# Mutating a minibinder against an Actinoplanes TetR/AcrR family regulator

Target sequence: MLSHRDGARLITSARRAPGALHGFEEELAAMVTLGFTPAQALHTIMTIGDYTNGFVLQEQATIGPPTEAEEKALPHLPTLLAALAESNGYRDPDEAFHHGIRVLVAGTRSLLGLR

Starting binder sequence: DEDYFLEMFRFAARLYNSVNNESANDDLFEKFEKFYKKDEKFSKYFKKYVEEYYEEIEDEDLSDEEYKKYLVNYYFEASLRIFVRYLIKLLKSD

A model of the two together, with the target as the first chain:
């Protein structure tokens, strides 16, 4: 149970990095038991959290129709056009988000295999 | 349940940003309240974290804005912890 008596300190901690300071000791210890170093365990957790937070922030920034500048640039960007035709990146952000998580999970597995 | 954990984690991040960065998604807190009350999977995985949070702060003299920030911060933390626990389970099965 988190201490409610440290309300002001808790507010300060929450502004720094959600999930970076409190409550992760159990998860860190479990990852170390699996073979991660403590630093690897911490960085993995932070990376997953930071990726997710950054993804949702970027998601909001790209809401809306293409700009005029974007429409003028697309015919000169054949690889980007092909990527958009193969996926619904702007129209299916769930696919993009899950792709990134799968990359992070695969990388995490790789770290464990190197031990 | 991987899709469920990821969608809940993503929603928690949206909620965190809405409350802490004053983003355009001001109705997300109302969606959180409706979702929390109705979803059995939420109760199964998140209830202990949310209840521990409420018990911890119920005697604090917090403004409505401070309370809201604490709640969404703990929800984001809980969602990340739950996903990490799922990841640990996956790694053990290797």
């Amino acid at each position: 149970m988190l201490s409610h008596r440290d309300g002001a300190r808790l507010i300060t901690s929450a502004r720094r990095a959600p999930g970076a300071l409190h409550g992760f000791e159990e998860e860190l210890a479990a990852m170390v038991t699996l073979g991660f170093t403590p630093a690897q365990a911490l960085h993995t957790i932070m990376t997953i959290g930071d990726y997710t937070n950054g993804f949702v922030l970027q998601e909001q920034a790209t809401i809306g129709p293409p700009t005029e500048a974007e429409e003028k640039a697309l015919p000169h960007l054949p690889t980007l056009l092909a990527a958009l035709a193969e996926s619904n990146g702007y129209r299916d952000p769930d696919e993009a988000f899950h792709h990134g998580i799968r990359v992070l999970v695969a990388g995490t597995r790789s770290l464990l295999g190197l031990r | 349940d991987e899709d469920y954990f990821l969608e809940m984690f993503r929603f928690a991040a949206r909620l965190y940003n809405s409350v802490n960065n004053e983003s355009a998604n001001d109705d997300l807190f109302e969606k959180f309240e409706k979702f929390y009350k109705k979803d059995e999977k939420f109760s199964k995985y998140f209830k202990k974290y949310v209840e521990e949070y409420y018990e911890e702060i119920e005697d604090e003299d917090l403004s409505d804005e401070e309370y809201k920030k604490y709640l969404v911060n703990y929800y984001f933390e809980a969602s990340l912890r739950i996903f990490v626990r799922y990841l640990i389970k996956l790694l053990k099965s290797d």

The target was a TetR/AcrR family transcriptional regulator C-terminal domain-containing protein from Actinoplanes. The 94-residue binder met a largely helical site through helices 1 and 4. Helix 1 lay along target Thr52, Val56, Glu59 and Phe97, while helix 4 ran past target Phe24, Glu27, Ile45 and Leu34. All structures were computed, and every statement about binding is a prediction drawn from a modeled interface, not a measurement.

Each trial modified the current lead, initially the starting design. Residues below are the binder's unless labeled as the target's.

## Trial 1: E55L, L90W, L91N

E55L, L90W and L91N were expected to reduce affinity sharply. No reliable complex emerged. Leu91 had rested against target Leu34, Phe36, Arg109 and Leu112, a mostly nonpolar patch that probably suited asparagine poorly, although the bulky Trp90 next door may also have interfered.

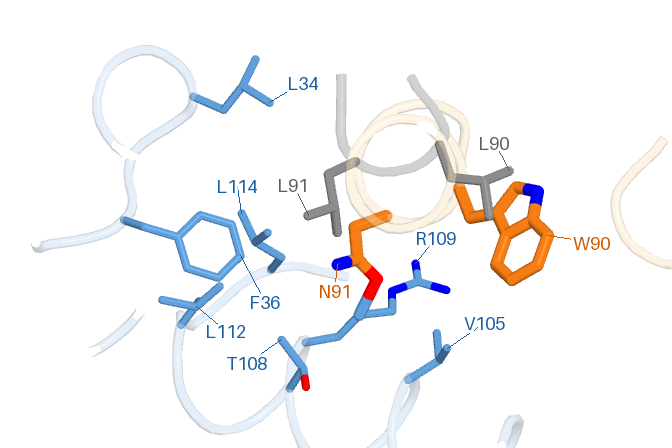
L91N and L90W near target Leu34, Phe36, Arg109 and Leu112, with old side chains gray, new ones orange and target residues blue. Dashes in these pictures mark polar contacts in a single prediction; only those that persist from model to model count as bonds in the text.

## Trial 2: D3E, N21L, V84I

With D3E, N21L and V84I, the binder was less likely to bind, by the model. Ile84 kept valine's contacts with target Glu27 and Ile45, Leu21 gained packing against target Leu57, and Glu3 lost only a faint touch on target His98. These contacts did not explain the decline.

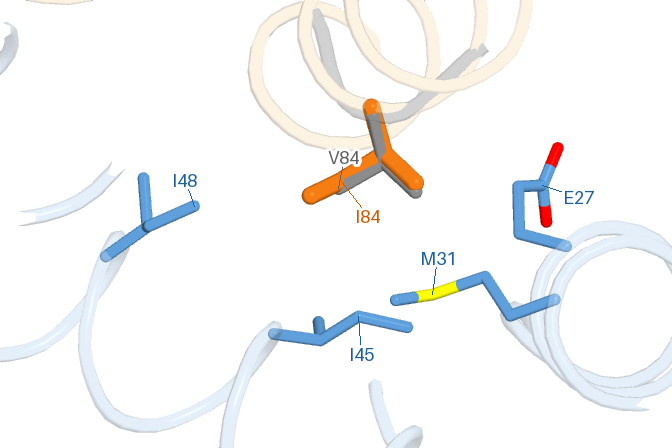
V84I beside target Glu27, Met31, Ile45 and Ile48.

## Trial 3: E7M, F9Y

Pairing E7M with F9Y was expected to reduce affinity. Met7 removed a like-charge approach to target Asp94 but gave up the hydrogen bond to target His98. Tyr9 added hydrogen bonds to target Thr52 and the target Ile48 backbone, which perhaps did not repay the cost of burying a hydroxyl.

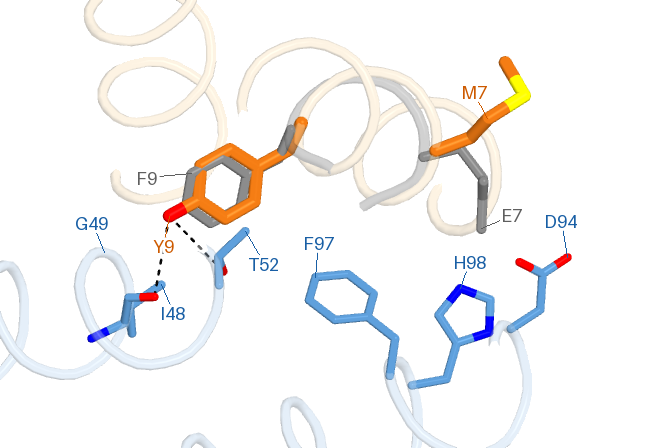
F9Y and E7M with target Ile48, Thr52, Asp94 and His98.

## Trial 4: D3Y, E55W

D3Y and E55W left expected affinity essentially unchanged, and neither was kept. Tyr3 leaned on target His98, while Trp55 on helix 3, like the glutamate before it, found no lasting partner. Lost packing of Phe9 and Leu80 against target Ile48 may have offset any gain.

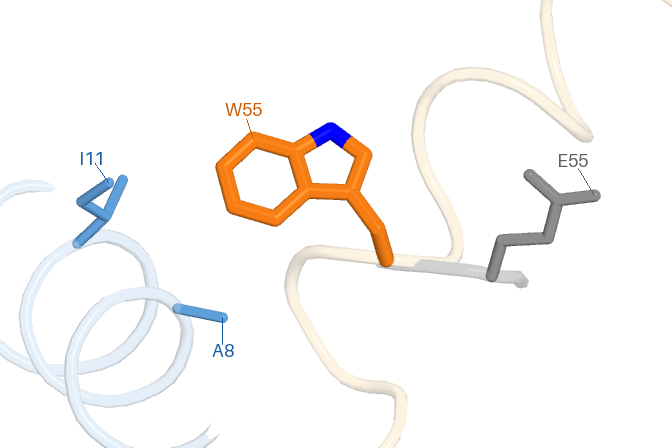
E55W near target Ala8 and Ile11, with the old binder laid onto the new pose.

## Trial 5: E52A, E56K, L80R

The variant carrying E52A, E56K and L80R was much less likely to bind, by the model. Leu80 had nestled among target Phe24, Ile45, Ile48 and Gly49, whereas Arg80 only grazed target Ile45 and the binder moved. Charge in this nonpolar spot seemed the likeliest cause, since positions 52 and 56 made little or no contact.

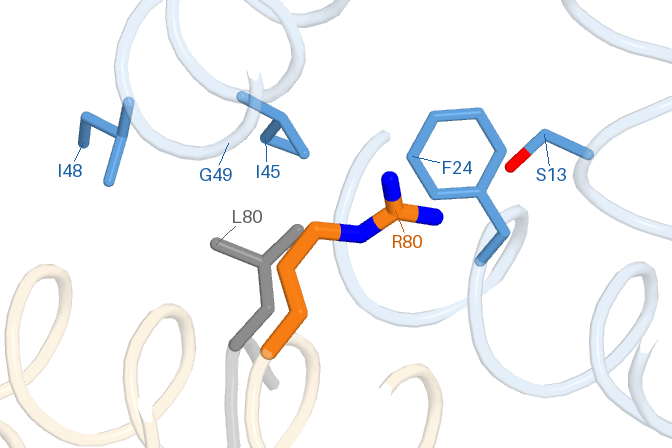
L80R among target Phe24, Ile45, Ile48 and Gly49.

## Trial 6: I57M, L80Q, D94N

A large reduction in affinity was expected from I57M, L80Q and D94N. Gln80 traded leucine's packing for a hydrogen bond to the target Ile45 backbone, and the pose changed. Asn94 lost the salt bridge to target Arg109, so either loss could have contributed. Position 57 stayed off the interface.

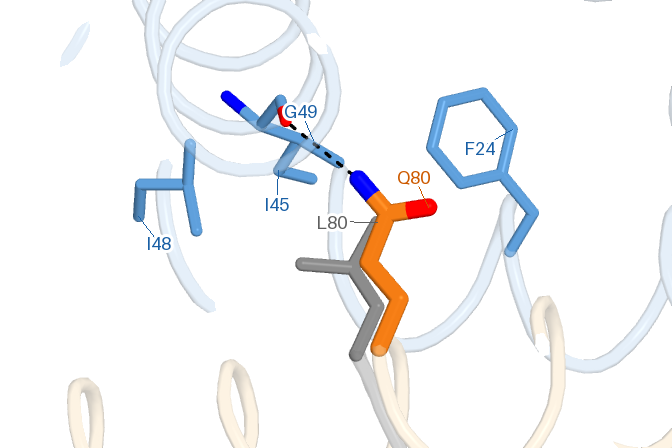
L80Q beside target Phe24, Ile45, Ile48 and Gly49.

## Trial 7: L6A, Y53L

L6A and Y53L were expected to enhance affinity, and both entered the current lead. Ala6 still met target Phe97 and Ile101 but no longer reached target His98, against which Glu7 now packed. Glu2 gained contact with target Ile101, and Phe9 with target Gly49. The smaller residue may have let helix 1 settle closer, though Y53L, which made no stable target contact, could have acted through the fold.

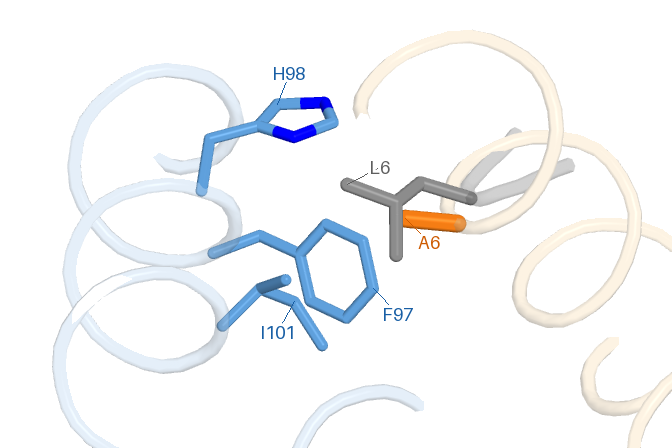
L6A facing target Phe97, His98 and Ile101.

## Trial 8: A6L, L87K

Combining A6L with L87K made binding much less likely, by the model. Leu6 regained target His98, but the new packing by Glu2, Glu7 and Phe9 disappeared as the binder shifted. Lys87 kept target Val105 and lost target Thr108, plausibly paying a penalty for placing charge against a nonpolar surface.

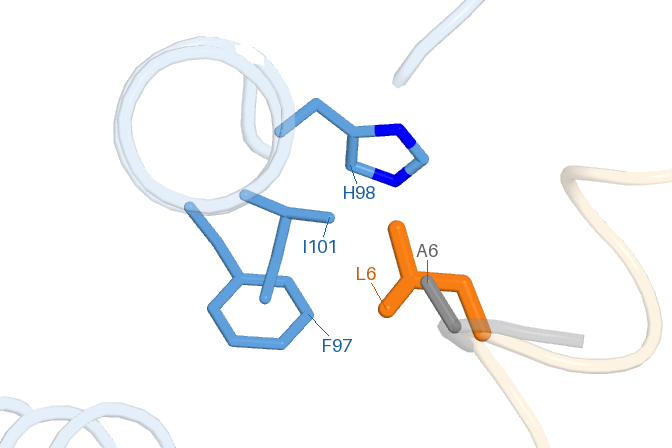
A6L facing target Phe97, His98 and Ile101.

## Trial 9: F9Q, R10Q, L91R

F9Q, R10Q and L91R were expected to reduce affinity greatly. The model could not place this binder with confidence. The mutations removed the aromatic ring lying on target Ile48 and Thr52, the charge pairing with target Glu59 and Asp94, and the leucine beside target Phe36. Their separate costs were unresolved.

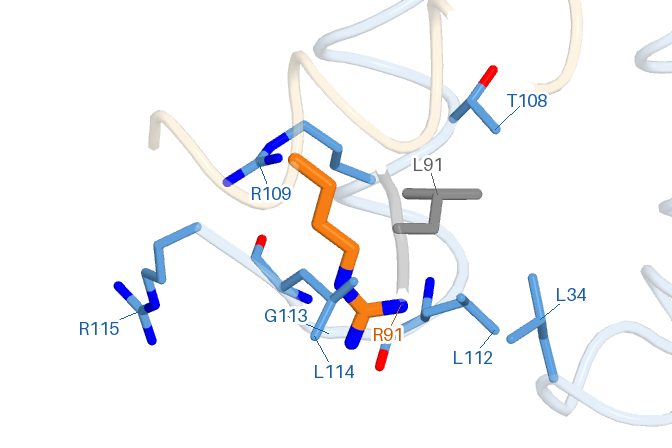
L91R near target Leu34, Arg109 and Leu112, with the variant laid onto the earlier design's pose.

## Trial 10: F83E, R85N

After F83E and R85N, binding was less likely, by the model. Glu83 scarcely reached target Ile48 and Ile101, which phenylalanine had covered. Asn85 hydrogen-bonded to target Glu27 but could not replace arginine's salt bridges to target Glu26 and Glu27. Both changes appeared to mismatch the local chemistry.

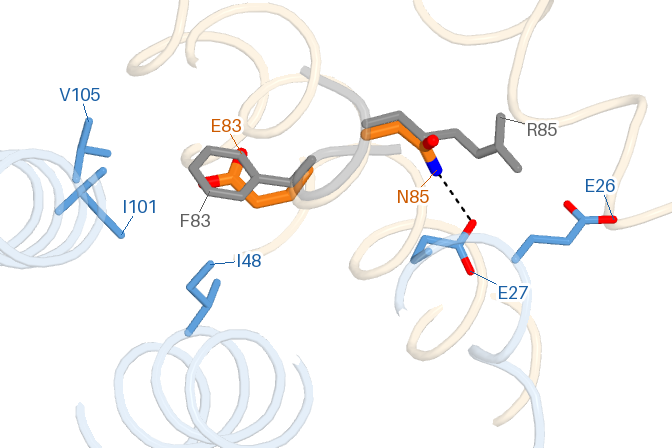
R85N and F83E with target Glu26, Glu27, Ile48 and Ile101.

## Trial 11: R10K, R81T, L91M

Reduced affinity was expected for R10K, R81T and L91M. Lys10 preserved the salt bridges to target Glu59 and Asp94. Thr81 merely rested on target Glu27, giving up arginine's salt bridges and its contacts with target Gly23 and Phe24. Met91 exchanged target Leu112 for target Thr108. No single cause could be isolated.

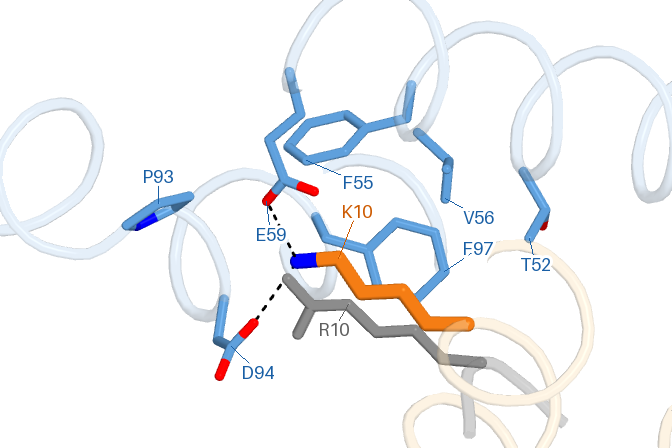
R10K among target Phe55, Glu59, Asp94 and Phe97.

## Trial 12: A13S, E56Y, L87S

The model rated a binder with A13S, E56Y and L87S far less likely to bind. Ser13 loosened contact with target Val56, Ser87 lost target Thr108, and the pose moved. Tyr56 swapped a salt bridge to target Arg16 for packing against target Pro18, Gly19 and His22. Polar serines may have fitted the nonpolar contacts poorly.

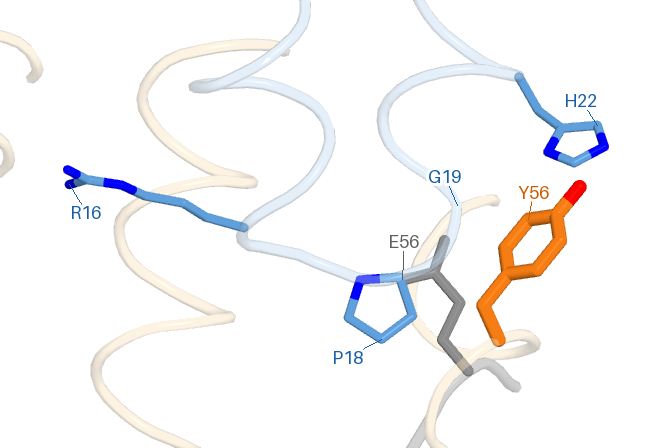
E56Y near target Arg16, Pro18, Gly19 and His22.

## Trial 13: R10Y, L80I

R10Y together with L80I was expected to reduce affinity. Tyr10 spread over more of the target, including its Phe55 and Val56, and hydrogen-bonded to target Glu59, but formed no salt bridges. Branched Ile80 lost target Ile45 and Ile48 as the binder repositioned. The added aromatic packing apparently did not make up for these losses.

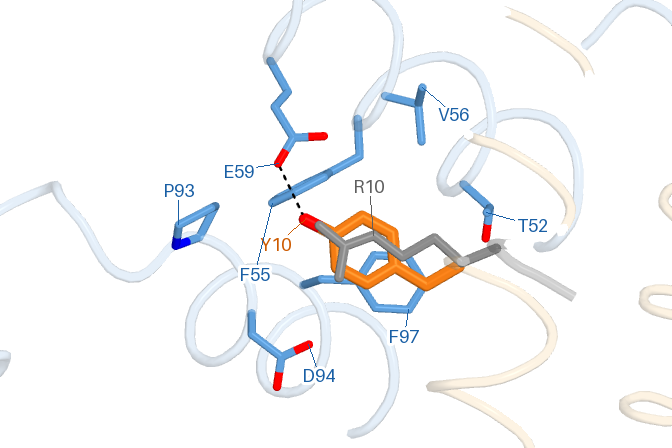
R10Y among target Phe55, Val56, Glu59, Asp94 and Phe97.

## Trial 14: R10T, V84W, I88V

With R10T, V84W and I88V, expected affinity fell steeply. No trustworthy pose was obtained. Tryptophan was probably too large for valine's place against target Glu27 and Ile45. Thr10 also lacked arginine's charge, and Val88 offered less surface where isoleucine had met target Ala30, Met31 and Leu34.

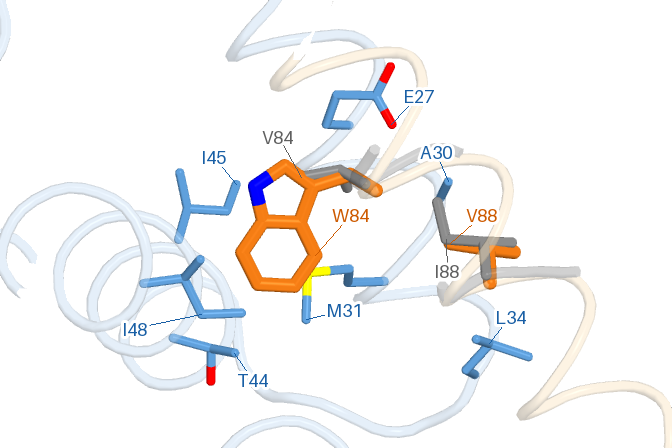
V84W and I88V with target Glu27, Met31, Leu34 and Ile45.

## Trial 15: D3A, A6M

D3A and A6M lowered the likelihood of binding, by the model. Ala3 no longer touched target His98. Met6 reached that histidine but left target Phe97, and Glu2 lost target Ile101. This was consistent with a longer residue at position 6 holding the start of helix 1 away.

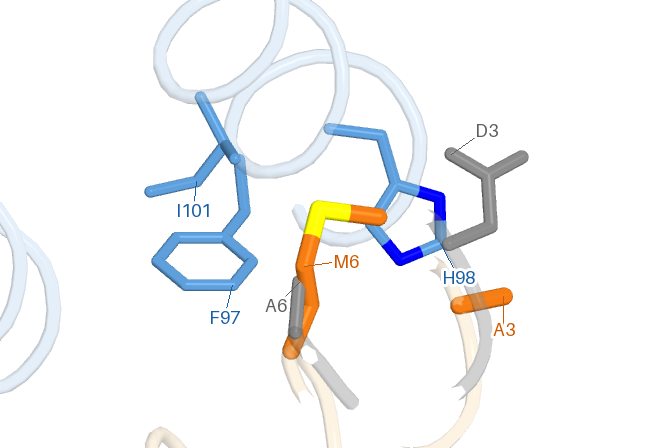
A6M and D3A near target Phe97, His98 and Ile101.

## Trial 16: R10L, E77K, I88E

R10L, E77K and I88E were expected to reduce affinity severely. The binder's placement became uncertain. Leu10 could not pair with the target's acids, Lys77 reversed a charge that had paired with target Arg16, and Glu88 put an acid where isoleucine had lain beside target Glu27 and Met31. Any of these could have been disruptive.

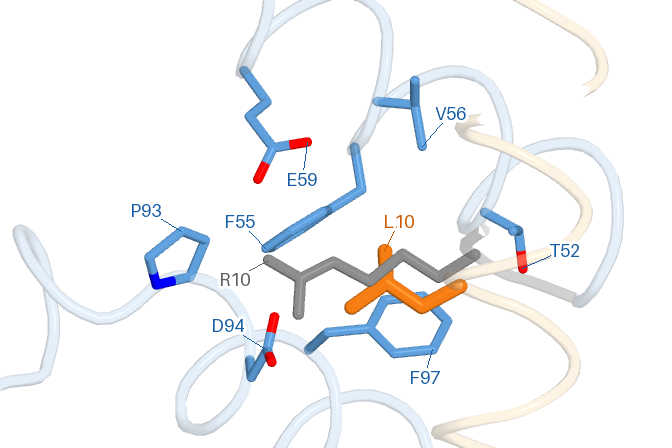
R10L among target Glu59, Asp94 and Phe97.

## Trial 17: E7L, R14V, F76H

A binder bearing E7L, R14V and F76H was less likely to bind, by the model. Leu7 lost target His98, and Val14 kept target Val56 but not the salt bridge to target Glu59. His76 gained a hydrogen bond to target Asn53 while Asn17 lost its own, suggesting a net loss of polar pairing.

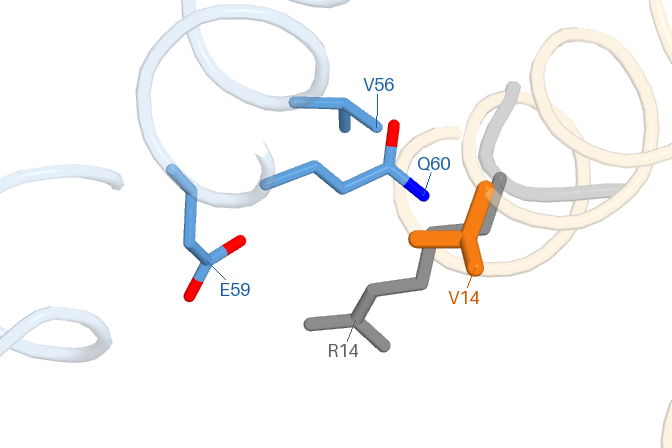
R14V beside target Val56, Glu59 and Gln60.

## Trial 18: E7D, E52M, R81S

E7D, E52M and R81S were expected to enhance affinity, and all were carried into the current lead. The shorter Asp7 held target His98 without the close approach to target Asp94. Met52 brought a previously uninvolved helix 3 position against target Gly19 and Ala20. Ser81 replaced arginine's salt bridges and packing with a hydrogen bond to target Glu27.

Elsewhere, Asp3 paired with target Arg102 and Ser18 with target Gln60, while Glu77 and Leu80 left target Phe24. Reduced repulsion and new packing may have outweighed the losses, but no mutation was tested alone.

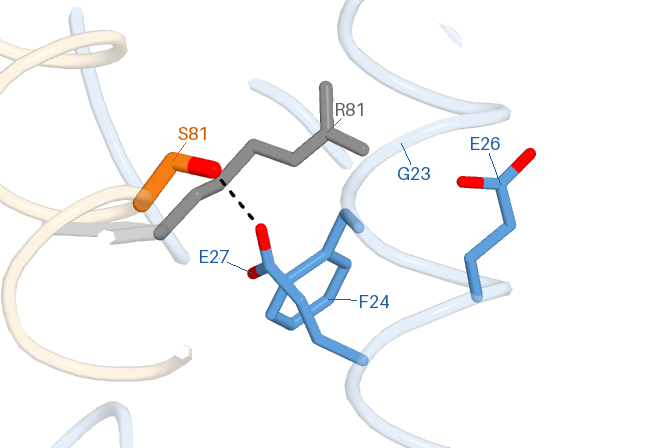
R81S near target Gly23, Phe24, Glu26 and Glu27.

## Trial 19: A6V, R10K

A6V and R10K made binding far less likely, by the model. Lys10 again kept its salt bridges, and Val6 added contact with target His98. However, Glu2 lost target Ile101, Asp3 lost target Arg102, and Asp7 no longer packed against target His98. Branched valine may have crowded this end of helix 1, though a cost from lysine could not be excluded.

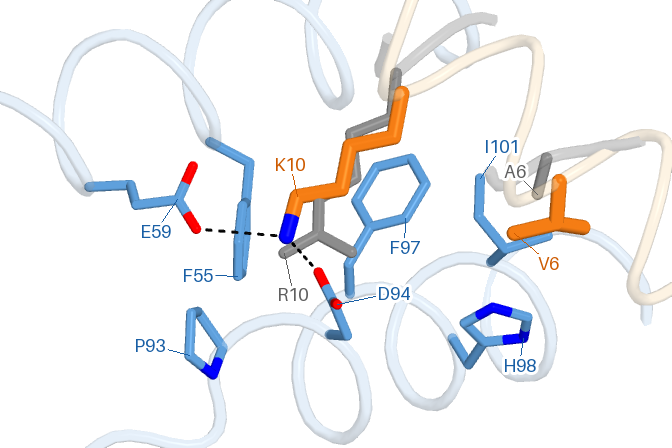
R10K and A6V with target Glu59, Asp94, Phe97, His98 and Ile101.

## The final design and the target's preferences

The best design came from trial 18 and carried L6A, E7D, E52M, Y53L and R81S. Its interface was predicted with confidence, and it was more likely to bind than the starting design, by the model.

Final binder sequence: DEDYFADMFRFAARLYNSVNNESANDDLFEKFEKFYKKDEKFSKYFKKYVEMLYEEIEDEDLSDEEYKKYLVNYYFEASLSIFVRYLIKLLKSD

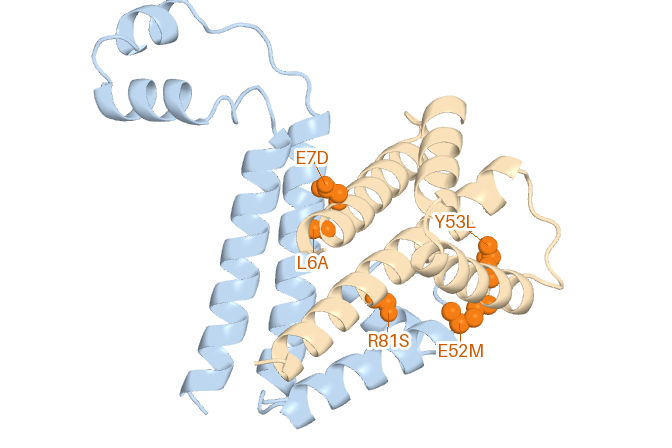
The final complex, with the target pale blue, the binder pale orange and side chains that differ from the start as orange spheres.

Because mutations always came in groups, preferences at single positions remained inferences. On helix 1, the predictions favored a small Ala6 against target Phe97 and Ile101, a short hydrogen-bonding Asp7 at target His98, and an aromatic Phe9 over target Ile48 and Thr52. They also favored Arg10 between target Glu59 and Asp94, supported by Arg14. Every variant replacing Arg10 had lower expected affinity, even with lysine.

On helix 4, the predictions favored nonpolar Leu80, Phe83, Val84, Leu87, Ile88 and Leu91 along the surface formed by target Ile45, Ile101, Val105, Met31 and Leu34. Complementary charges bordered this strip: Glu77 at target Arg16, Arg85 at target Glu26 and Glu27, and Asp94 at target Arg109. Position 81 tolerated serine, and Met52 extended the interface to helix 3.

The predictions disfavored polar or charged residues in the nonpolar strip, added bulk at positions 6 and 84, and nonpolar replacements at position 7.